# Fitting a minibinder's strands to a Hint domain protein

The starting design was a 78-residue minibinder that laid four strands across helices of its target, a Hedgehog/Intein (Hint) domain-containing protein from Corynebacterium.

Target sequence: MDPSLHLRPLPTITTGPHPADIYATGTPLLIPLGAGVVTTIHQTTGNGSSTELTTDDLVTRDTTVGGLWADAALTMLATLGRLTAVHGTALRRRYLTDGLWEVGVIDDPFPAAGLIGHPLLIRPTLRILQDTPQVSVTAGGRLLVLEDDAPPPSLDRVLAGETCSPVLTLTDGALQ

Starting design: SSRNLRLFAVVKERDPETGDLVVNVFFFESDDDPVNVTVLLRDGEVIGIVVLSSDGVQPADYLSDDELEEVLRIVESA

Modelled complex:
Amino acid sequence: MDPSLHLRPLPTITTGPHPADIYATGTPLLIPLGAGVVTTIHQTTGNGSSTELTTDDLVTRDTTVGGLWADAALTMLATLGRLTAVHGTALRRRYLTDGLWEVGVIDDPFPAAGLIGHPLLIRPTLRILQDTPQVSVTAGGRLLVLEDDAPPPSLDRVLAGETCSPVLTLTDGALQ
Amino acid sequence: SSRNLRLFAVVKERDPETGDLVVNVFFFESDDDPVNVTVLLRDGEVIGIVVLSSDGVQPADYLSDDELEEVLRIVESA
């Protein structure tokens, strides 16, 4: 299990390889999550930057896309467990406006959007957030939570034009 | 009554700030819900146990005595 792995959902399926990845010999790994959302798999390097994994990494690691996807999810769960054991919690809320807040992960070990990047993560994430089934992910890797008992906020104004996914409902390990 | 936890992964690491040993023991419950048991050790002694399940963050007594004994045995062998 590689502790540097994490998931990063994309708000749309319009993203191809980054310009820095144009010399990669493999195809980017895009894993459907449902509701038109995909996730990518990343590895944090020794200098703190991250690299998107491709089909070449499946060969190098002698694994499948499903195996690598699960490994990333388990690594993230292990980090959440560690943060909870050490700090008493792994997640925090930061309100952006009434009825809209952003999930923070203590110590910022991976983009918070990754918390919905695998069925193994969705159920624990839902329970850690406790009562908030509606979310949106942003191009910057943020996880936004929309509260049911408030008017829907204007995401364009709050996010300063950052691309975000449609509102997704988290249910029993799935997106809708 | 008793659930059937099936072990599927163990992840061992060091906390970068404290140097404590952190062992994550991953199970599936009977319907494929993950249960992550995090055991924190200092100098070979258990100093904390937290469970992350589909029911949220839970203390060690979320586990039955038999389940906790199995976790501690796994941690000892990890």
């Amino acid at each position: 299990m590689d502790p540097s792995l994490h998931l990063r959902p994309l708000p749309t399926i319009t993203t191809g390889p980054h310009p820095a990845d144009i010399y990669a010999t493999g195809t980017p790994l895009l894993i459907p999550l449902g509701a038109g959302v995909v996730t990518t798999i990343h590895q944090t390097t020794g200098n703190g930057s991250s690299t998107e994994l491709t089909t070449d990494d499946l060969v190098t690691r002698d694994t499948t896309v499903g195996g690598l996807w699960a490994d990333a999810a388990l690594t993230m769960l292990a980090t959440l467990g560690r943060l909870t054991a050490v700090h008493g919690t792994a997640l925090r809320r930061r309100y952006l406006t009434d009825g809209l807040w952003e999930v923070g992960v203590i110590d910022d070990p991976f983009p918070a959007a990754g918390l919905i990047g695998h069925p193994l993560l969705i159920r624990p994430t839902l329970r850690i957030l406790q009562d908030t089934p509606q979310v949106s992910v942003t191009a910057g890797g943020r996880l936004l939570v929309l509260e049911d008992d408030a008017p829907p906020p204007s995401l364009d104004r709050v996010l300063a034009g950052e691309t975000c996914s449609p509102v997704l409902t988290l249910t029993d390990g799935a997106l809708q | 009554s008793s659930r059937n936890l099936r072990l599927f992964a163990v992840v061992k690491e060091r906390d970068p700030e404290t140097g404590d040993l952190v062992v994550n023991v991953f199970f599936f419950e009977s319907d494929d819900d993950p249960v992550n048991v995090t055991v924190l050790l200092r100098d070979g002694e258990v100093i904390g146990i937290v469970v992350l399940s589909s029911d949220g963050v839970q203390p060690a007594d979320y586990l039955s005595d038999d389940e906790l004994e199995e976790v501690l045995r796994i941690v000892e062998s990890a």

The binder's F8, F26 and F28 covered a hydrophobic patch formed by the target's L74, L77, A78 and L120, while its T38, L40 and V50 lay along the target helix from G81 to V86. Binder E13 and D15 formed salt bridges with target R82, and binder D33 with target R123.

All structures and binding outcomes here were computed, and none was measured in an assay. Each new design was made from the best one so far, the working design, and compared with it.

## 1. D15Y and S53A

The first design changed D to Y at position 15, in strand 1, and S to A at position 53, in a loop. D15 had paired with target R82, while S53 only grazed target R127. Swapped into the working design, the edits severely impaired predicted binding and were dropped.

No reliable bound structure emerged. Tyrosine lacks aspartate's charge, so losing the salt bridge was a plausible cause, though S53A may have contributed.

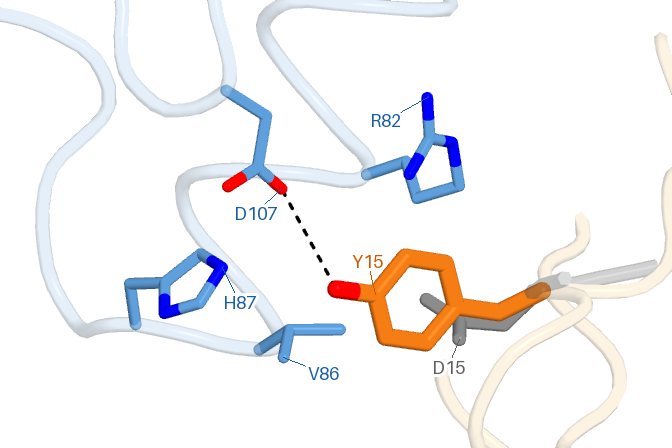
D15Y beside target R82, V86, H87 and D107, with the old side chain in gray, the new one in orange and target residues in blue. Here and below, any dashes link polar atoms that lie close in one sampled model; the description keeps to bonds found in a majority of the models.

## 2. P34I

Next came P to I at position 34, in strand 3, where proline rested against target L120. The effect on predicted binding was positive, and this became the working design.

Isoleucine met the same leucine. Its branched side chain may have fitted that surface better, and it generally suits a strand better than proline does.

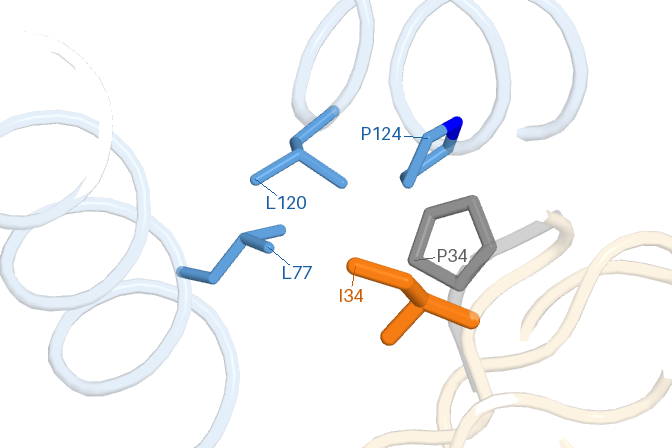
P34I with target L77, L120 and P124.

## 3. N24L and S54E

This design changed N to L at position 24, in strand 2, and S to E at loop position 54. N24 had sat against target A78 and hydrogen-bonded to its backbone, while the backbone of S54 bonded to target R127. Modelled binding with the pair worsened sharply, so neither was kept.

The binder could not be placed with confidence. Leucine cannot make asparagine's side-chain hydrogen bond, which may have mattered, but neither edit was tested alone.

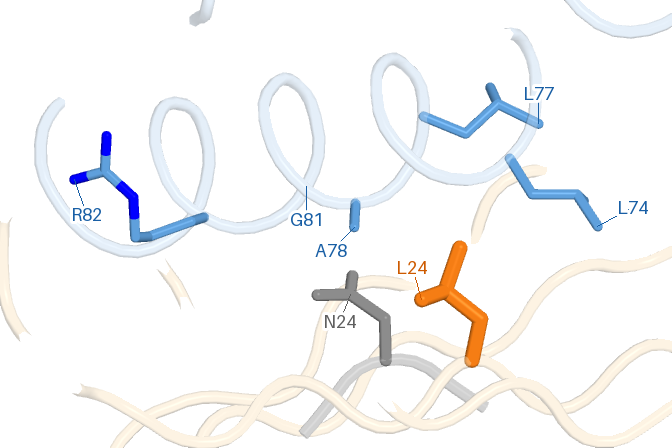
N24L with target L74, L77, A78, G81 and R82.

## 4. N36F and V50I

The edits were N to F at position 36, in strand 3, and V to I at position 50, in strand 4. N36 had hydrogen-bonded to the backbone of target L77, and V50 touched target T84 and A85. The mutant's predicted binding was diminished, and it was set aside.

F36 leaned on target L77, and I50 kept valine's partners. The backbone of binder D32 gained a hydrogen bond to target R123, but binder D15 lost its salt bridge to target R82. The added bulk may have shifted the sheet.

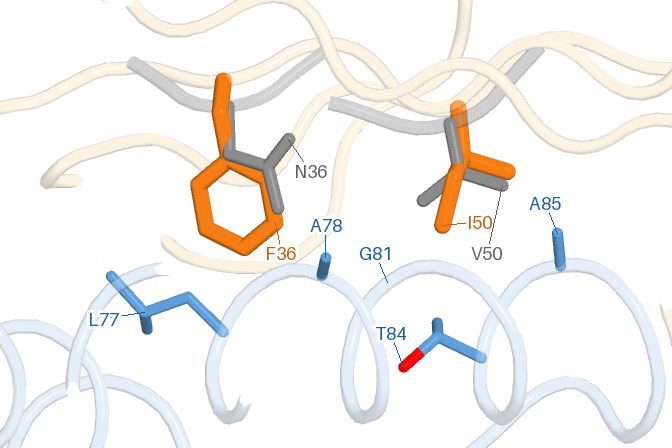
N36F and V50I with target L77, A78, G81, T84 and A85.

## 5. F27E

Changing F to E at position 27 altered a strand 2 residue with no steady target contact. The edit was expected to weaken binding greatly and was discarded.

There was no convincing complex, and direct contacts did not explain the loss. The phenylalanine may have supported the binder's own fold, a job poorly suited to a charged side chain.

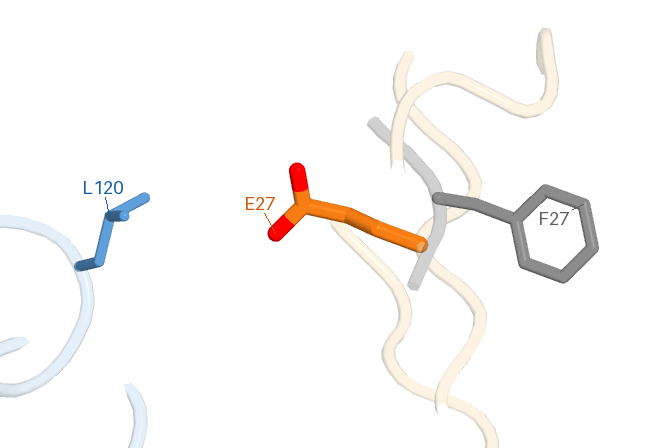
F27E laid onto the earlier design's pose, near target L120.

## 6. D55Y and G56R

Two loop neighbours changed together, D to Y at position 55 and G to R at position 56. Both had only brushed target R127. As a result of the edits, computed affinity decreased, and the working design stood.

Y55 reached target L77, L80, L91, L115, P124, T125 and I128 and hydrogen-bonded to the backbone of target L121, while R56 met target I128. However, binder N36 lost its hydrogen bond, and binder D33 and V50 stopped packing against target R123 and T84, respectively. Accommodating the new loop seemed to cost more than its contacts repaid.

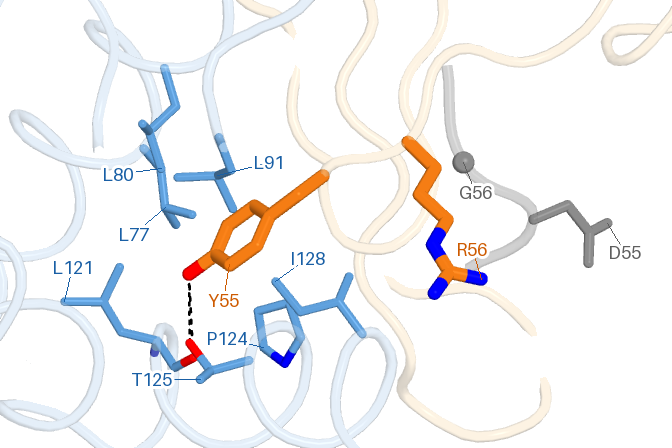
D55Y and G56R with target L77, L80, L91, L121, P124, T125 and I128, the old binder laid onto the new pose.

## 7. D33E

In strand 3, D to E at position 33 lengthened a residue that lay against target R123 in a salt bridge. Swapped into the working design, it made little difference to predicted binding, so aspartate stayed.

Glutamate kept both the packing and the bridge, suggesting that the flexible arginine could accommodate either acid.

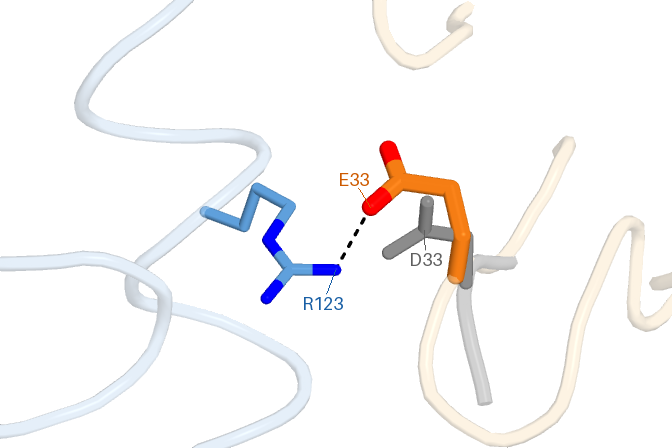
D33E beside target R123.

## 8. F26Y

The edit F to Y at position 26 added a hydroxyl to the strand 2 ring covering target L74, L77 and A78. Its effect on computed binding was strongly negative, and phenylalanine was retained.

No dependable binding arrangement was found. Burying a polar hydroxyl in this hydrophobic patch probably meant giving up water without gaining a good hydrogen-bond partner.

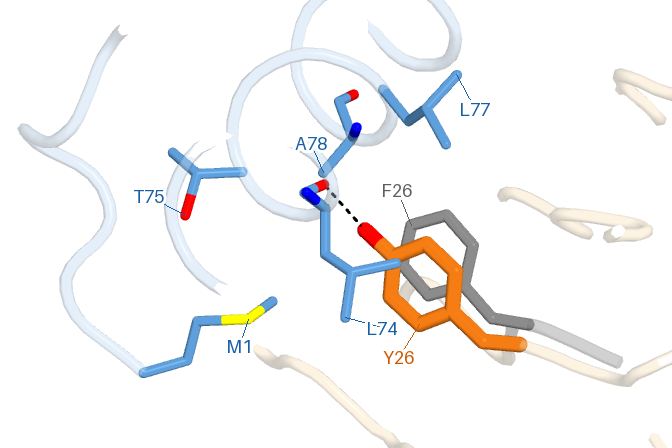
F26Y with target M1, L74, T75, L77 and A78.

## 9. T38R

This design changed T to R at position 38, in strand 3, where threonine sat over target G81. Predicted binding with arginine worsened greatly, and the edit was dropped.

The binder's placement became uncertain. Glycine lets a partner approach a helix very closely, so there was probably too little room for a long, charged side chain.

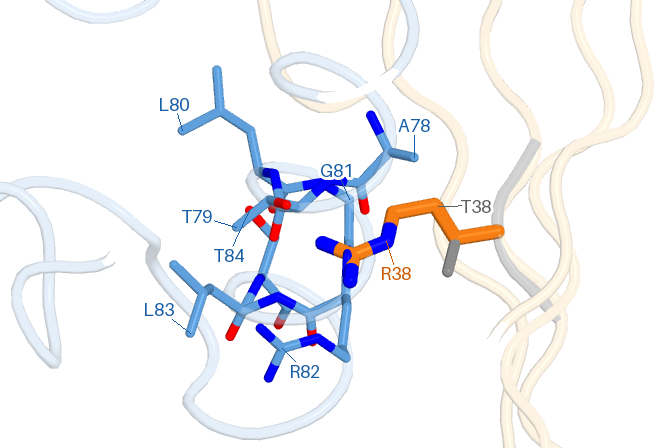
T38R laid onto the earlier design's pose, with target residues A78 through T84.

## 10. S53Q

The loop edit S to Q at position 53 replaced a serine that only skimmed target R127. The mutant's modelled binding was diminished, so serine remained.

Q53 found no lasting partner. Binder S54 lost its backbone hydrogen bond to target R127 and settled against target R123, where binder D33 lost its packing. A less favourable loop shape was one possible explanation.

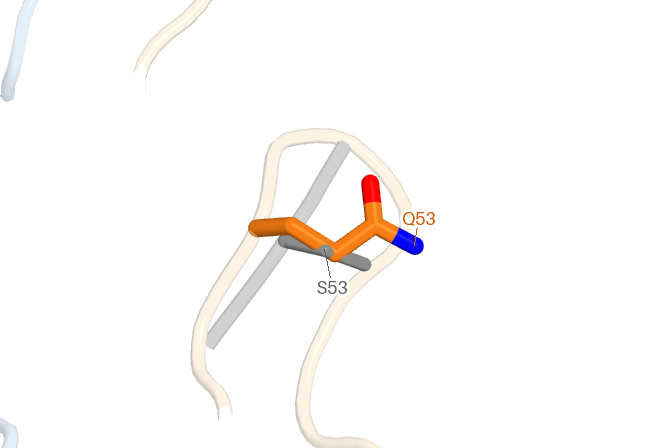
S53Q, with no target residue close enough to be drawn.

## 11. E13D

In strand 1, E to D at position 13 shortened an acid that, in the working design, made only glancing contact with target A78, T79 and R82. The edit was expected to improve binding and was carried forward with P34I.

D13 just reached target P3. Binder P16 gained contact with target R82, while binder D33 lost its packing against target R123. These small shifts did not clearly explain the gain.

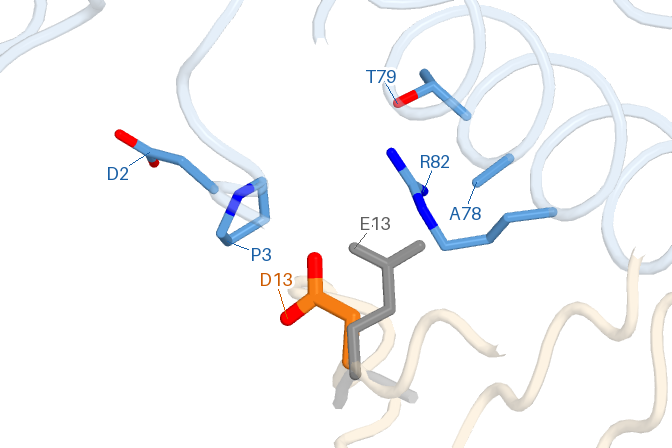
E13D with target D2, P3, A78, T79 and R82.

## 12. V23I

Next was V to I at position 23, a strand 2 site without a consistent target partner. Computed affinity roughly held after the edit, and valine was kept.

Isoleucine made no steady contact either, as might be expected of a conservative swap away from the interface.

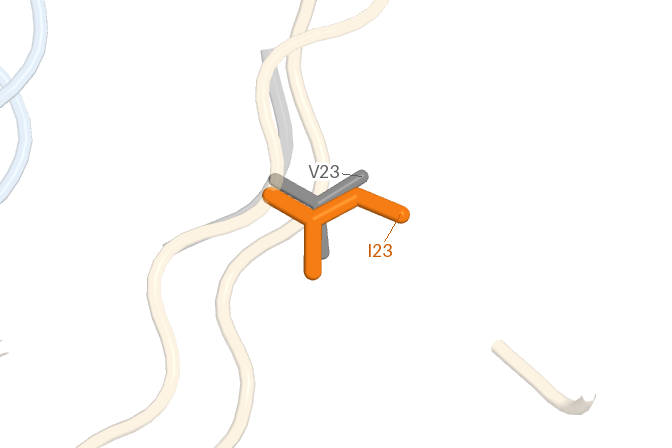
V23I, with no target residue near enough to show.

## 13. F26I and N36S

This design combined F to I at position 26 with N to S at position 36, on strands 2 and 3. F26 had covered target L74, L77 and A78, and N36 bonded to the backbone of target L77. Swapped into the working design, the pair impaired predicted binding and was left out.

I26 kept both leucines but lost target A78, and S36 touched target L77 without the hydrogen bond. Binder I34 gained target P124, but the binder's D15 salt bridge, P16 contact with target R82 and L40 contact with target V86 disappeared. The smaller side chains may together have reseated the sheet.

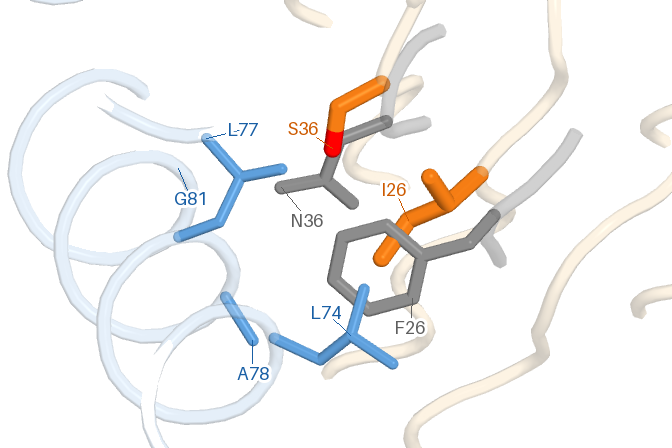
F26I and N36S with target L74, L77, A78 and G81.

## 14. V22F and L52Y

Two aromatics came in through V to F at position 22, in strand 2, and L to Y at position 52, in strand 4. V22 had rested on target R82, and L52 on target P124. The effect on modelled binding was strongly negative, and both were discarded.

F22 spread over target R82, A85 and V86, and Y52 over target L80, P124 and I128. Target R82 gained a salt bridge to binder D13 but parted from binder D15 and P16. The rings touched more surface, apparently at the expense of the existing fit.

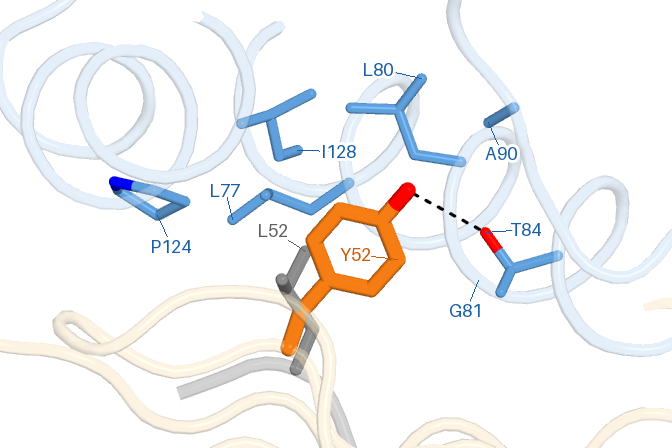
L52Y with target L77, L80, G81, T84, A90, P124 and I128.

## 15. N36V and L52V

Here the edits were N to V at position 36 and L to V at position 52, on strands 3 and 4. N36 had hydrogen-bonded to the backbone of target L77, and L52 touched target P124. As a result of the pair, predicted affinity increased, and both joined the working design.

V36 lay against target L77 and A78, and V52 also met L77. Binder D15, F26 and I34 gained target V86, M1 and L74, respectively. Binder P16 left target R82, binder F26 left target L77, and binder S54 lost its hydrogen bond to target R127. Compact, strand-favouring valines may have seated the sheet more snugly, though their separate contributions were unknown.

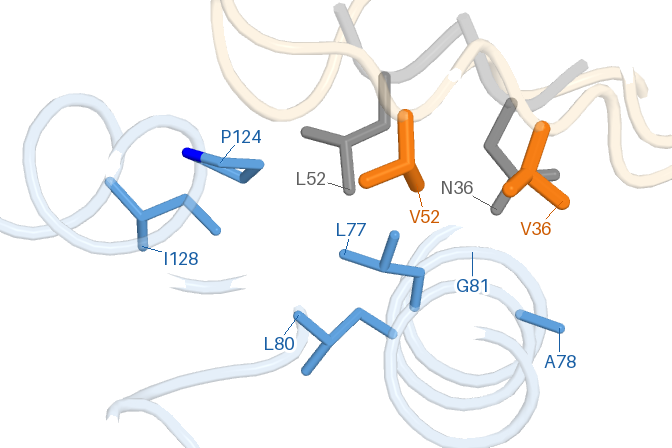
N36V and L52V with target L77, A78, L80, G81, P124 and I128.

## The resulting design

Design 15 was the best overall, carrying E13D, P34I, N36V and L52V. It was predicted to bind far better than the start, with a confidently modelled interface, although binder E17 sat near the like-charged target D107.

Final design: SSRNLRLFAVVKDRDPETGDLVVNVFFFESDDDIVVVTVLLRDGEVIGIVVVSSDGVQPADYLSDDELEEVLRIVESA

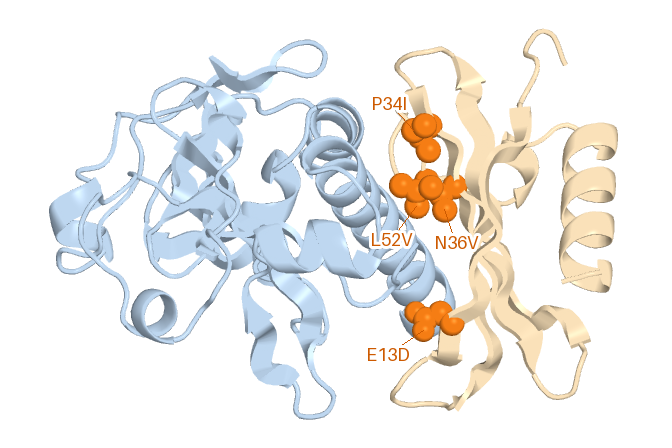
The whole final complex, with the target in pale blue, the binder in pale orange and side chains that differ from the start as orange spheres.

## What this target wants from a binder

The predictions favoured a close-fitting hydrophobic face over target L74, L77, A78 and L120. On the binder, that meant phenylalanine at position 26, isoleucine at 34 and the valine pair at 36 and 52, alongside the untested F8. Small threonine suited position 38, over target G81. Binder N24, V22 and V50 also stayed, though their replacements were tried only with other edits.

Around that face, the predictions favoured acids opposite the target's arginines: aspartate at binder position 15 for R82, and either acid at 33 for R123. Every design seen to lose the D15 bridge was predicted to bind worse, although none isolated that loss.

They argued against a hydroxyl on the ring at binder position 26, arginine at 38, glutamine at 53 and glutamate at 27, even though F27 had no steady target contact. Designs that introduced aromatic rings also fared worse, including those that reached more of the target. Compact side chains that preserved the salt bridges were the better predicted fit.